Editing a nanobody against bacterial ribosomal protein L30

The target is bacterial 50S ribosomal protein L30: MANTAGSRVLRITLKRSGIGCPRYQRETLRGLGLTRLGKTTTRHDSPSLQGRLRTVRHLIEVCEHES

The starting nanobody, numbered sequentially along its chain: QVQLVESGGGLVQAGGSLRLSCAASGNISNIQSVGWYRQTPGSQRELVATIDRDYGNWAGNTNYVDSVKGRFTISGDNAKNTVYLQMSSLKPEDTAVYYCNLITLDEYNKKVYVYWGQGTQVTVSS

Structure prediction before any mutation:
């Protein structure tokens, strides 16, 4: 059972292009809505999201959002 | 402004099903994601399921907490700004107040907005 602490919201920005990256990394960026350099999306934090962020951490910037 | 209205909660026997609805209304732009959370007295809210907005539709990733995988399904109605949580094979442990949460983003100013519904009670009897 995941004991997720509260409701965390993450703002995710694509900082480096996914061009030339393996398909699984490019598909991860698409699932995060990061379709162009500088694009920002916002998601609910979850263990599933953290796994996707780890896959592309070298391409993105992540900020916690205090709501 | 923006209002979220949850519905569909109630009392059900273990093994039963319920469908929760979260209807969003008002001046809504650039929806990012909707989540369902649940909370029991004395505990923090737990994320249950999320559905991401992709190209203006509810076609993005879905996510579930492990305890509900295979039993709960989150979906969205593109025409109504409404998100659903179909709950099947309900267990007494699923008893909680369920809250809908909506995230929007002002891309220009990088401003995130988070909205909560008032909650709907789900009670699963053994």
């Amino acid at each position: 059972m995941a004991n997720t602490a509260g409701s965390r919201v993450l703002r995710i920005t694509l900082k480096r292009s996914g061009i030339g990256c393996p398909r699984y990394q490019r598909e991860t960026l698409r699932g995060l809505g990061l379709t162009r350099l500088g694009k920002t999306t916002t998601r609910h934090d979850s263990p599933s999201l953290q796994g996707r962020l780890r896959t592309v951490r070298h391409l993105i910037e992540v900020c916690e959002h205090e709501s | 402004q923006v209002q979220l209205v949850e519905s569909g909660g109630g009392l059900v026997q273990a093994g039963g099903s319920l469908r929760l609805s979260c209807a969003a209304s008002g001046n809504i732009s650039n929806i990012q994601s909707v989540g369902w959370y649940r909370q029991t007295p004395g505990s923090q809210r737990e994320l249950v399921a999320t559905i991401d907005r992709d190209y203006g539709n509810w076609a993005g990733n879905t996510n579930y907490v492990d305890s509900v995988k295979g039993r709960f399904t989150i979906s969205g109605d593109n025409a109504k700004n409404t998100v659903y949580l179909q709950m099947s094979s309900l267990k007494p442990e699923d008893t909680a107040v369920y809250y809908c949460n909506l995230i929007t983003l002002d891309e220009y100013n990088k401003k995130v907005y988070v909205y909560w519904g008032q909650g709907t009670q789900v009670t699963v009897s053994s």

All structures and binding outcomes here are computed predictions, and none has been measured in an experiment.

Round 1 takes the starting design as the reference and makes T50->G and E107->D. Binder T50, in CDR2, rests against target H44, while E107, in CDR3, only grazes target K39 and T40. Does predicted binding survive these edits intact?

Result: No, it weakens, and the variant has no reliable pose. Glycine removes the side chain that met H44 and aspartate shortens the acid's reach, so either could be responsible.

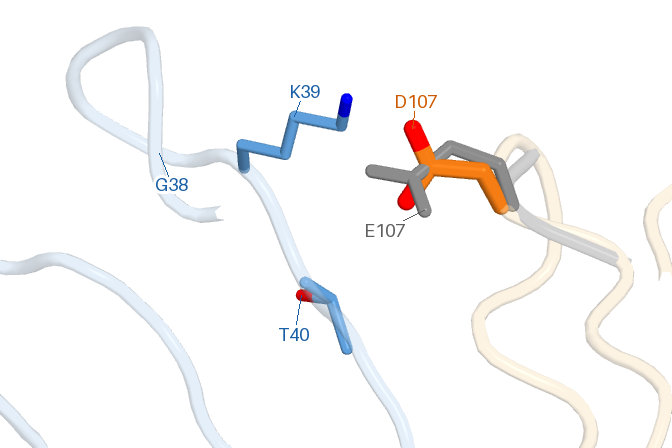
E107->D near target G38, K39 and T40, with the old side chain gray, the new one orange and target residues blue. These views use one predicted model apiece and draw its polar contacts as dashes; the text follows the consensus of the predictions, so the two can differ.

Round 2 makes V112->Q alone. This CDR3 valine sits against target T42 and H65, both on strands. Does the edit weaken or strengthen predicted binding?

Result: It weakens it greatly, and the complex cannot be modelled with confidence. A longer, polar side chain probably fits poorly where a compact, nonpolar one lay against the strands.

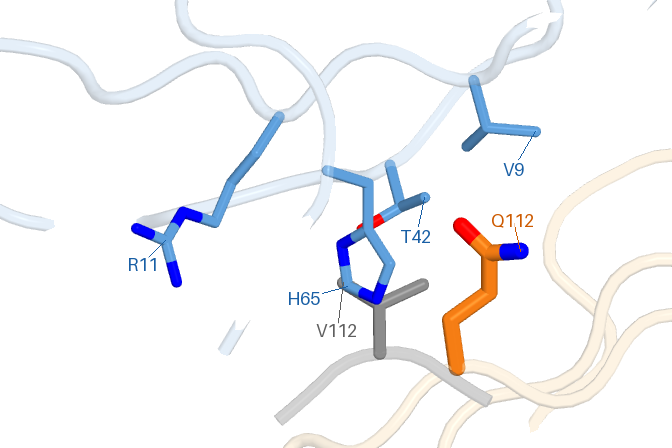
V112->Q with target V9, R11, T42 and H65.

Round 3 makes D52->N and R53->G in CDR2. Binder D52 lies against target R43 and forms a salt bridge with it, whereas R53 just brushes it. Is the target predicted to be held more firmly than by the reference?

Result: No, far less firmly, with no dependable pose. Asparagine keeps aspartate's shape but lacks its charge, making the salt bridge a suspect, though glycine could also loosen the loop.

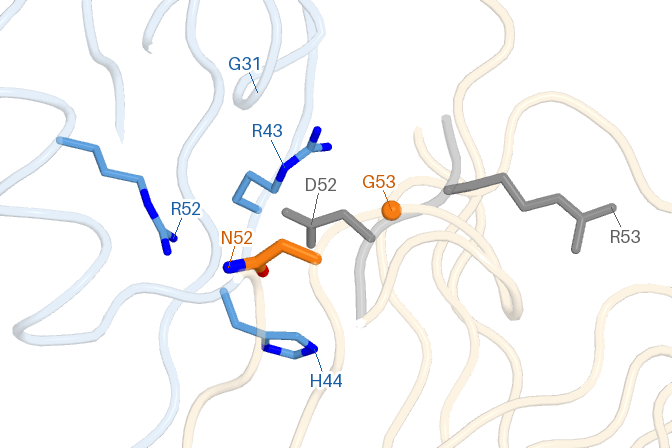
D52->N and R53->G with target G31, R43, H44 and R52.

Round 4 makes G35->E in CDR1 and Y55->F in CDR2. The backbone of G35 hydrogen-bonds to target H44, and Y55 both leans on and hydrogen-bonds to R30 in a target helix. Is complex formation predicted to be favoured or disfavoured?

Result: Disfavoured, and the binder's placement becomes uncertain. Glutamate may crowd the approach to H44, and phenylalanine has no hydroxyl to offer R30. Their effects cannot be separated.

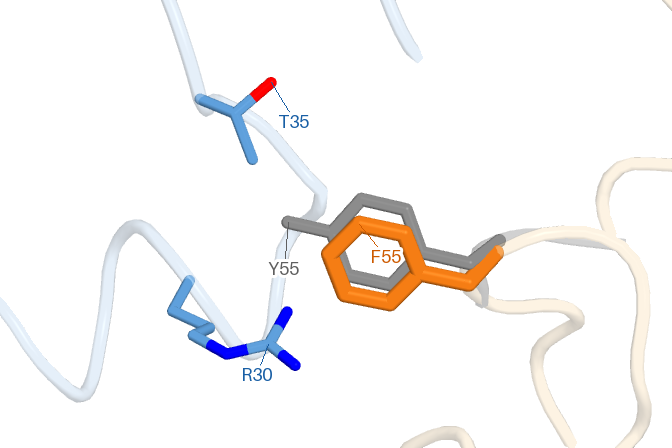
Y55->F with target R30 and T35, the variant laid onto the reference pose.

Round 5 combines L105->S with V112->Q in CDR3. L105 touches target T40, and V112 touches target T42 and H65. Does modelled binding come through intact?

Result: No, it weakens, and no trustworthy pose emerges. Both edits put polar groups where nonpolar ones met the strands. Since V112->Q is damaging alone, this says little about serine at 105.

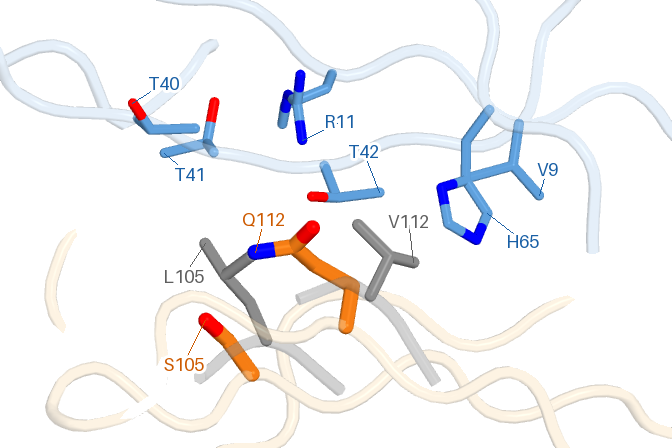
V112->Q and L105->S with target V9, R11, T40, T41, T42 and H65, the variant laid onto the reference pose.

Round 6 makes S33->E in CDR1 along with E107->D. Binder S33 has only glancing contact with target T42 and H44, as E107 does with target K39 and T40. Do these edits weaken or strengthen computed binding?

Result: They weaken it sharply, leaving the pose unresolved. Such light contacts do not explain the loss. Position 33 may lack room for glutamate, but E107->D also appears in round 1 and could contribute.

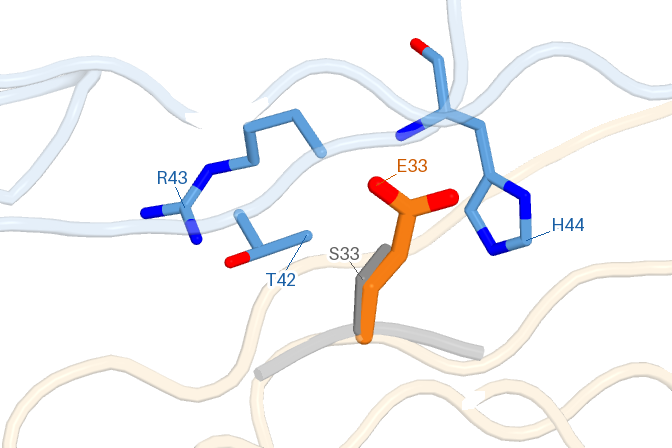
S33->E with target T42, R43 and H44, the variant laid onto the reference pose.

Round 7 makes G35->T and, in CDR3, N101->V. Both old residues meet target H44, G35 through a backbone hydrogen bond and N101 by lying against it. Is the target expected to be bound more firmly than before?

Result: No, less firmly, and the model finds no convincing arrangement. Two branched side chains may crowd the histidine. Both replacements of G35 accompany losses, although neither is tested alone.

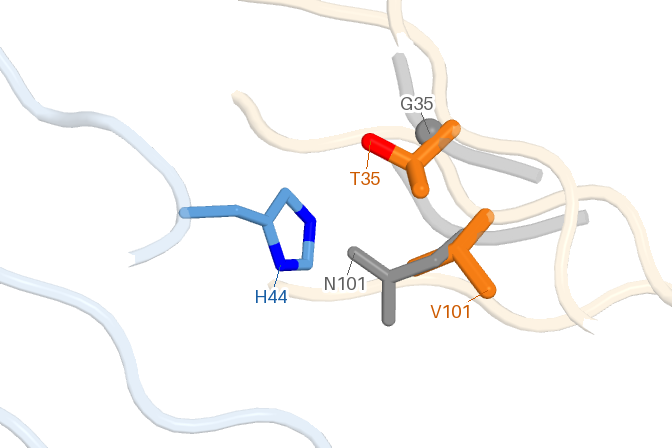
G35->T and N101->V with target H44.

Round 8 makes only S33->T, at the serine that skims target T42 and H44. Does the prediction favour or disfavour complex formation?

Result: Neither; it is about the same, so the reference stays. Threonine now rests against H44. It keeps the hydroxyl and adds just a methyl group, which seems to fit without bringing a clear benefit.

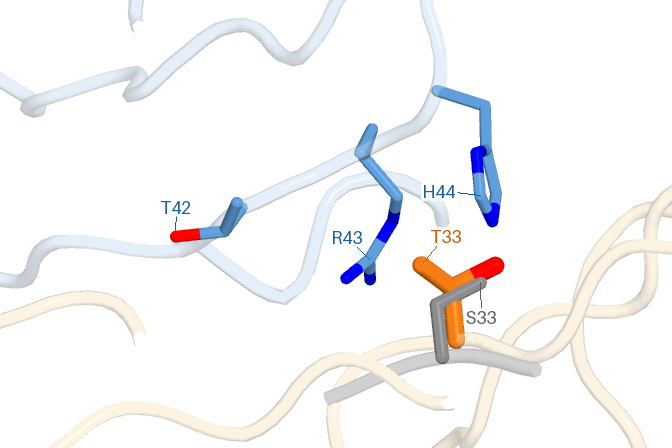
S33->T with target T42, R43 and H44.

Round 9 makes R53->Y in CDR2 and I103->L in CDR3. R53 is in marginal contact with target R43, while I103 lies across target V9, T42 and H44. Does predicted binding survive the pair intact?

Result: Yes, and it improves greatly, making this the new reference. L103 keeps isoleucine's partners and also reaches R43, while Y53 has no lasting contact with the target. Binder V112 gains contact with target R11, and W116 loses target S7. Leucine's branching may suit the strands better, and removing a positive charge near R43 may ease repulsion, but neither edit can take sole credit.

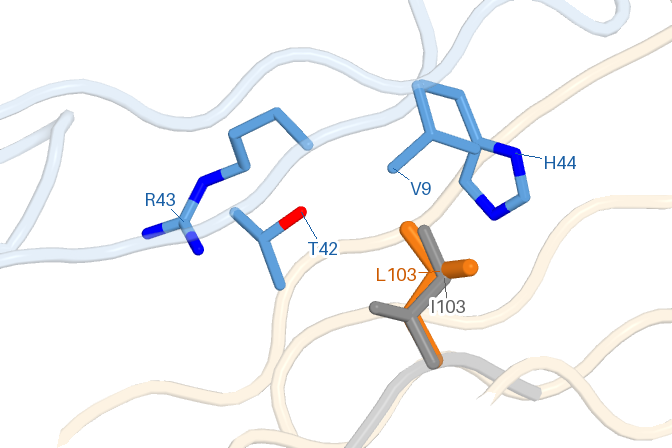
I103->L with target V9, T42, R43 and H44.

Round 10 makes D52->P and E107->S. Binder D52 still pairs with target R43. In the current reference, E107 forms a salt bridge with target R36 and a hydrogen bond to the backbone of target T40. Do the edits weaken or strengthen modelled binding?

Result: They weaken it. P52 touches R43 but cannot form the salt bridge, and S107 makes no persistent contact. Binder S33 gains a hydrogen bond to target H44, but G35 and Y37 lose theirs, and binder N61 loses one to target G31. Removing both acids plausibly unsettles the wider interface.

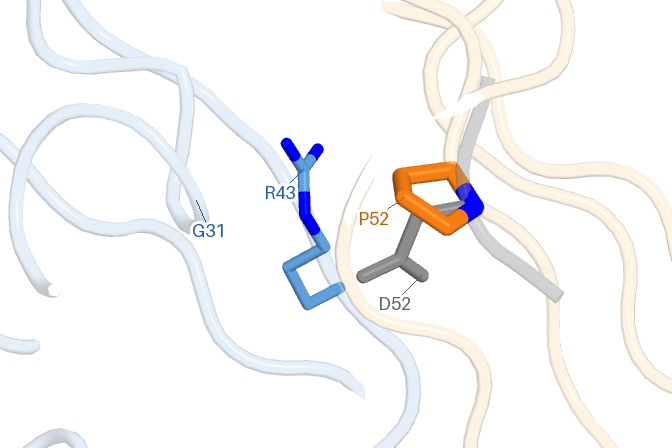
D52->P with target G31 and R43.

Round 11 makes E107->Y and V112->L. E107 engages target R36 and T40, and V112 contacts target R11, T42 and H65. Is the target predicted to be bound more firmly than by the reference?

Result: No, much less firmly. Y107 keeps no stable contact. L112 retains T42 and H65 but trades R11 for V9, and binder L103 loses T42. The larger leucine may displace its neighbour, though the lost salt bridge could matter too.

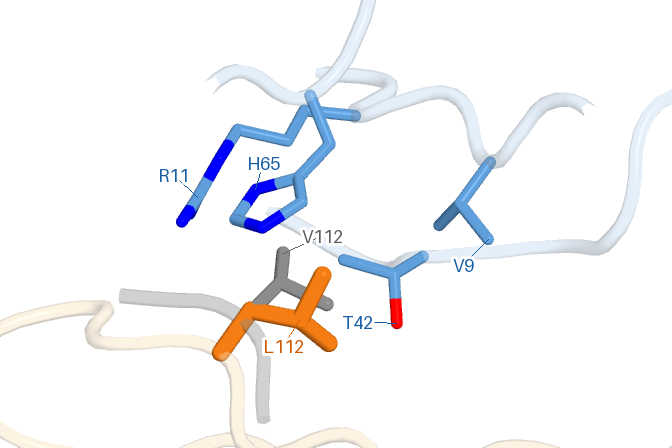
V112->L with target V9, R11, T42 and H65.

Round 12 makes L105->P and K110->M in CDR3. L105 lies against target T40 and T41, and the backbone of K110 hydrogen-bonds to target R11. Is the modelled complex favoured or disfavoured?

Result: Strongly disfavoured, with no credible pose. Methionine could in principle keep a backbone bond, whereas proline restricts the backbone and might reshape the loop. The pairing leaves the cause open.

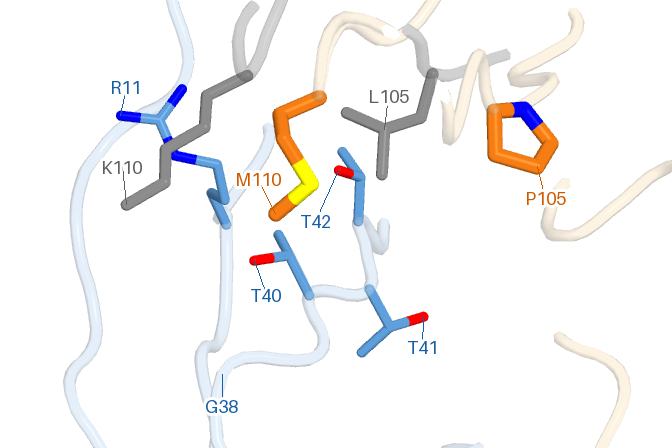
K110->M and L105->P with target R11, G38, T40, T41 and T42.

Round 13 makes V114->S alone. This CDR3 valine touches target S67 in the starting design but has no consistent partner in the current reference. Does computed binding survive intact?

Result: Yes, and it improves, so S114 joins the reference. The serine hydrogen-bonds to S67, the target's last residue. Binder W116 regains target S7, while N101 loses a hydrogen bond to target H44. A small hydroxyl side chain probably suits this polar edge better than valine does.

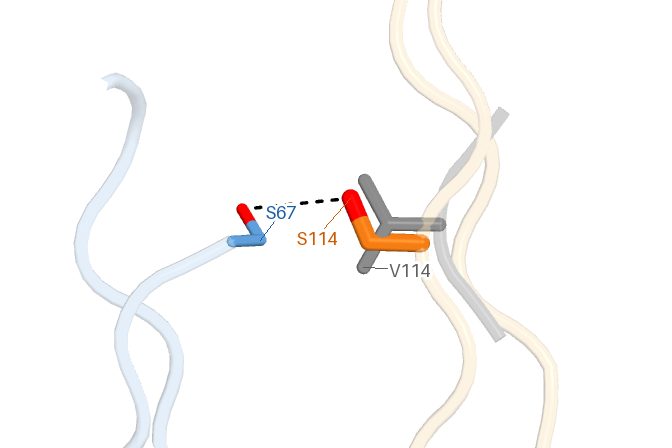
V114->S with target S67.

Round 14 makes L103->I and L105->F. L103 spans target V9, T42, R43 and H44, and L105 rests on target T40. Does this weaken or strengthen predicted binding?

Result: It weakens it greatly. I103 gives up R43, F105 reaches R11 as well as T40, and binder framework residue L47 loses H44. This agrees with a preference for leucine at 103, but the bulky ring at 105 might be equally responsible.

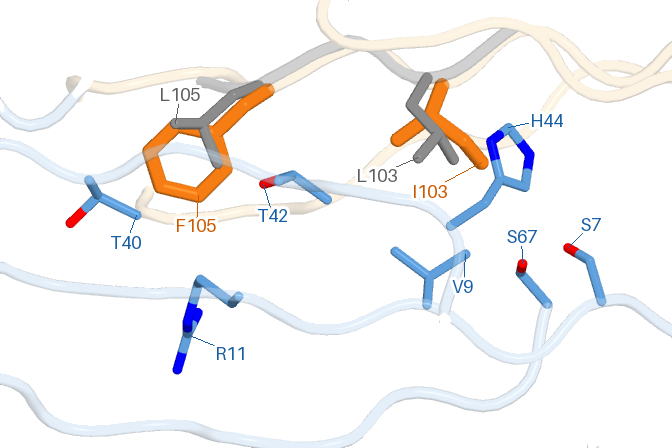
L103->I and L105->F with target S7, V9, R11, T40, T42, H44 and S67.

Round 15 makes D52->L alone, replacing the binder aspartate that nestles against target R43 and pairs with its charge. Is the target expected to be held more firmly?

Result: No, far less firmly, and the pose becomes unreliable. This time the loss belongs to position 52 alone. Asparagine, proline and leucine all lack the negative charge and all accompany weaker predictions, which suggests that the salt bridge matters.

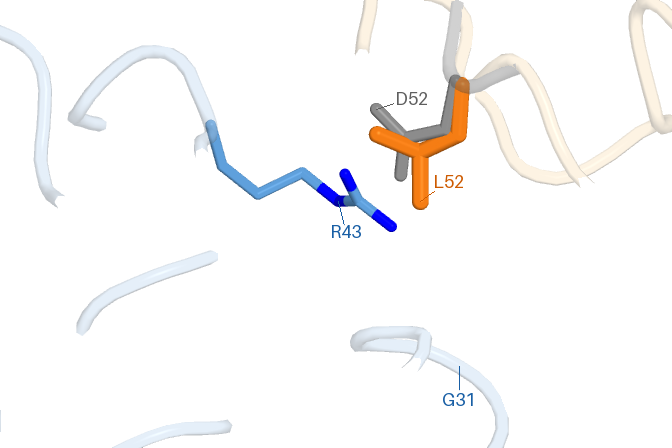
D52->L with target G31 and R43, the variant laid onto the reference pose.

Round 16 makes D54->L and Y55->D in CDR2. D54 has no regular contact with the target, and Y55 hydrogen-bonds to target R30. Is complex formation predicted to be favoured or disfavoured?

Result: Favoured, and both edits enter the reference. D55 forms a salt bridge with R30, while L54 lightly brushes target R30, G31 and G33. Binder N101 gains a backbone hydrogen bond to target H44, and L47 loses contact with that histidine. In effect the acid moves along by one position, probably to where it can better meet the arginine, though leucine may help too.

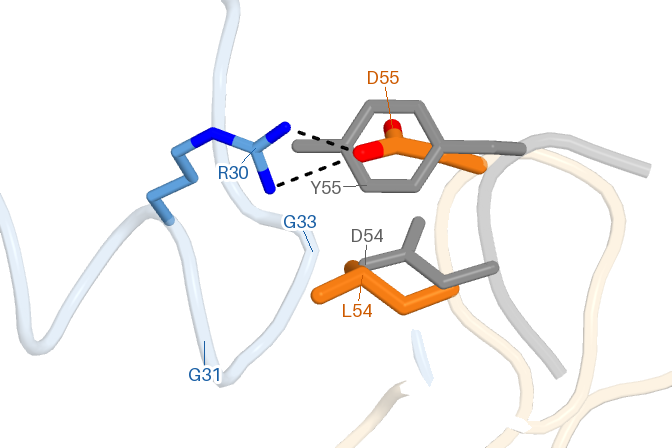
D54->L and Y55->D with target R30, G31 and G33.

Round 17 makes S33->L and K110->S. Binder S33 now sits against target R43, while K110 touches target T40 and bonds through its backbone to target R11. Does modelled binding survive these edits intact?

Result: No, it weakens severely, and the binder has no well-defined placement. Leucine may be too large for a site that accepts serine or threonine, and serine at 110 may be too short to reach T40.

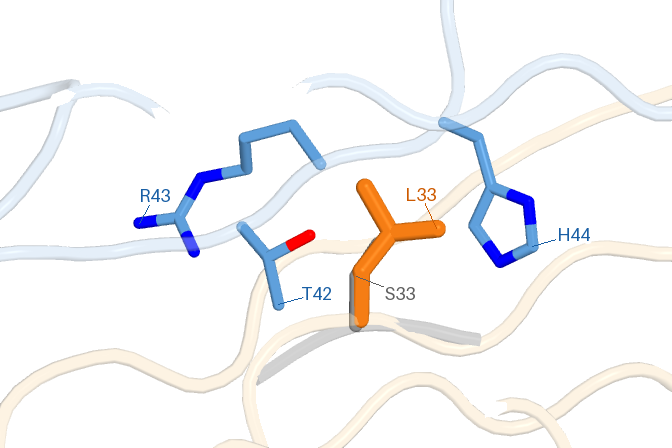
S33->L with target T42, R43 and H44, the variant laid onto the reference pose.

The best design overall comes from round 16 and carries R53->Y, D54->L, Y55->D, I103->L and V114->S. It has a confidently modelled interface and is predicted to bind far better than the start.

Its sequence is: QVQLVESGGGLVQAGGSLRLSCAASGNISNIQSVGWYRQTPGSQRELVATIDYLDGNWAGNTNYVDSVKGRFTISGDNAKNTVYLQMSSLKPEDTAVYYCNLLTLDEYNKKVYSYWGQGTQVTVSS

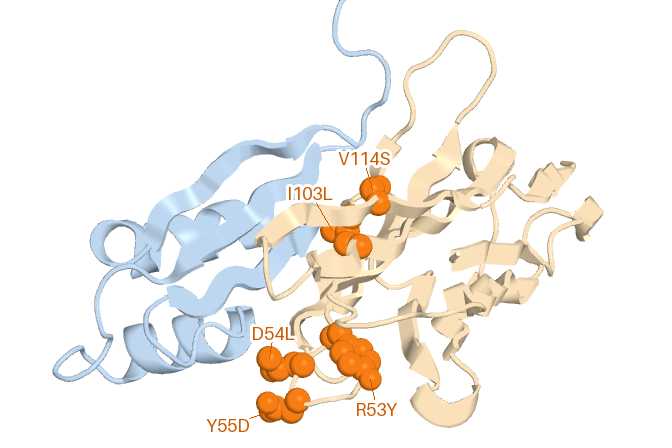
The whole final complex, with the target pale blue, the binder pale orange and the side chains that differ from the start as orange spheres.

What does this target want from a binder? The predictions favour nonpolar side chains of moderate size on its strands: binder L103 over V9 and T42 to H44, L105 on T40, and V112 against R11, T42 and H65. They also favour acids facing its arginines, with D52 at R43 the best supported and D55 at R30 a likely help.

Target H44 is surrounded by binder G35, Y37, T50 and N101, and the predictions favour leaving these alone. Binder Q32 and K110 add hydrogen bonds along the strands, N61 and N63 meet target R52, and W116 touches target S7. Serine is preferred to valine at binder position 114, although its bond to target S67 is not a firm feature of the final model.

The clearest things to avoid, by these predictions, are an uncharged replacement for D52 and glutamine at 112. With less certainty, because the edits come in pairs, they also argue against large side chains at 33, anything beyond glycine at 35, proline or phenylalanine at 105, leucine at 112, and replacing E107 or K110.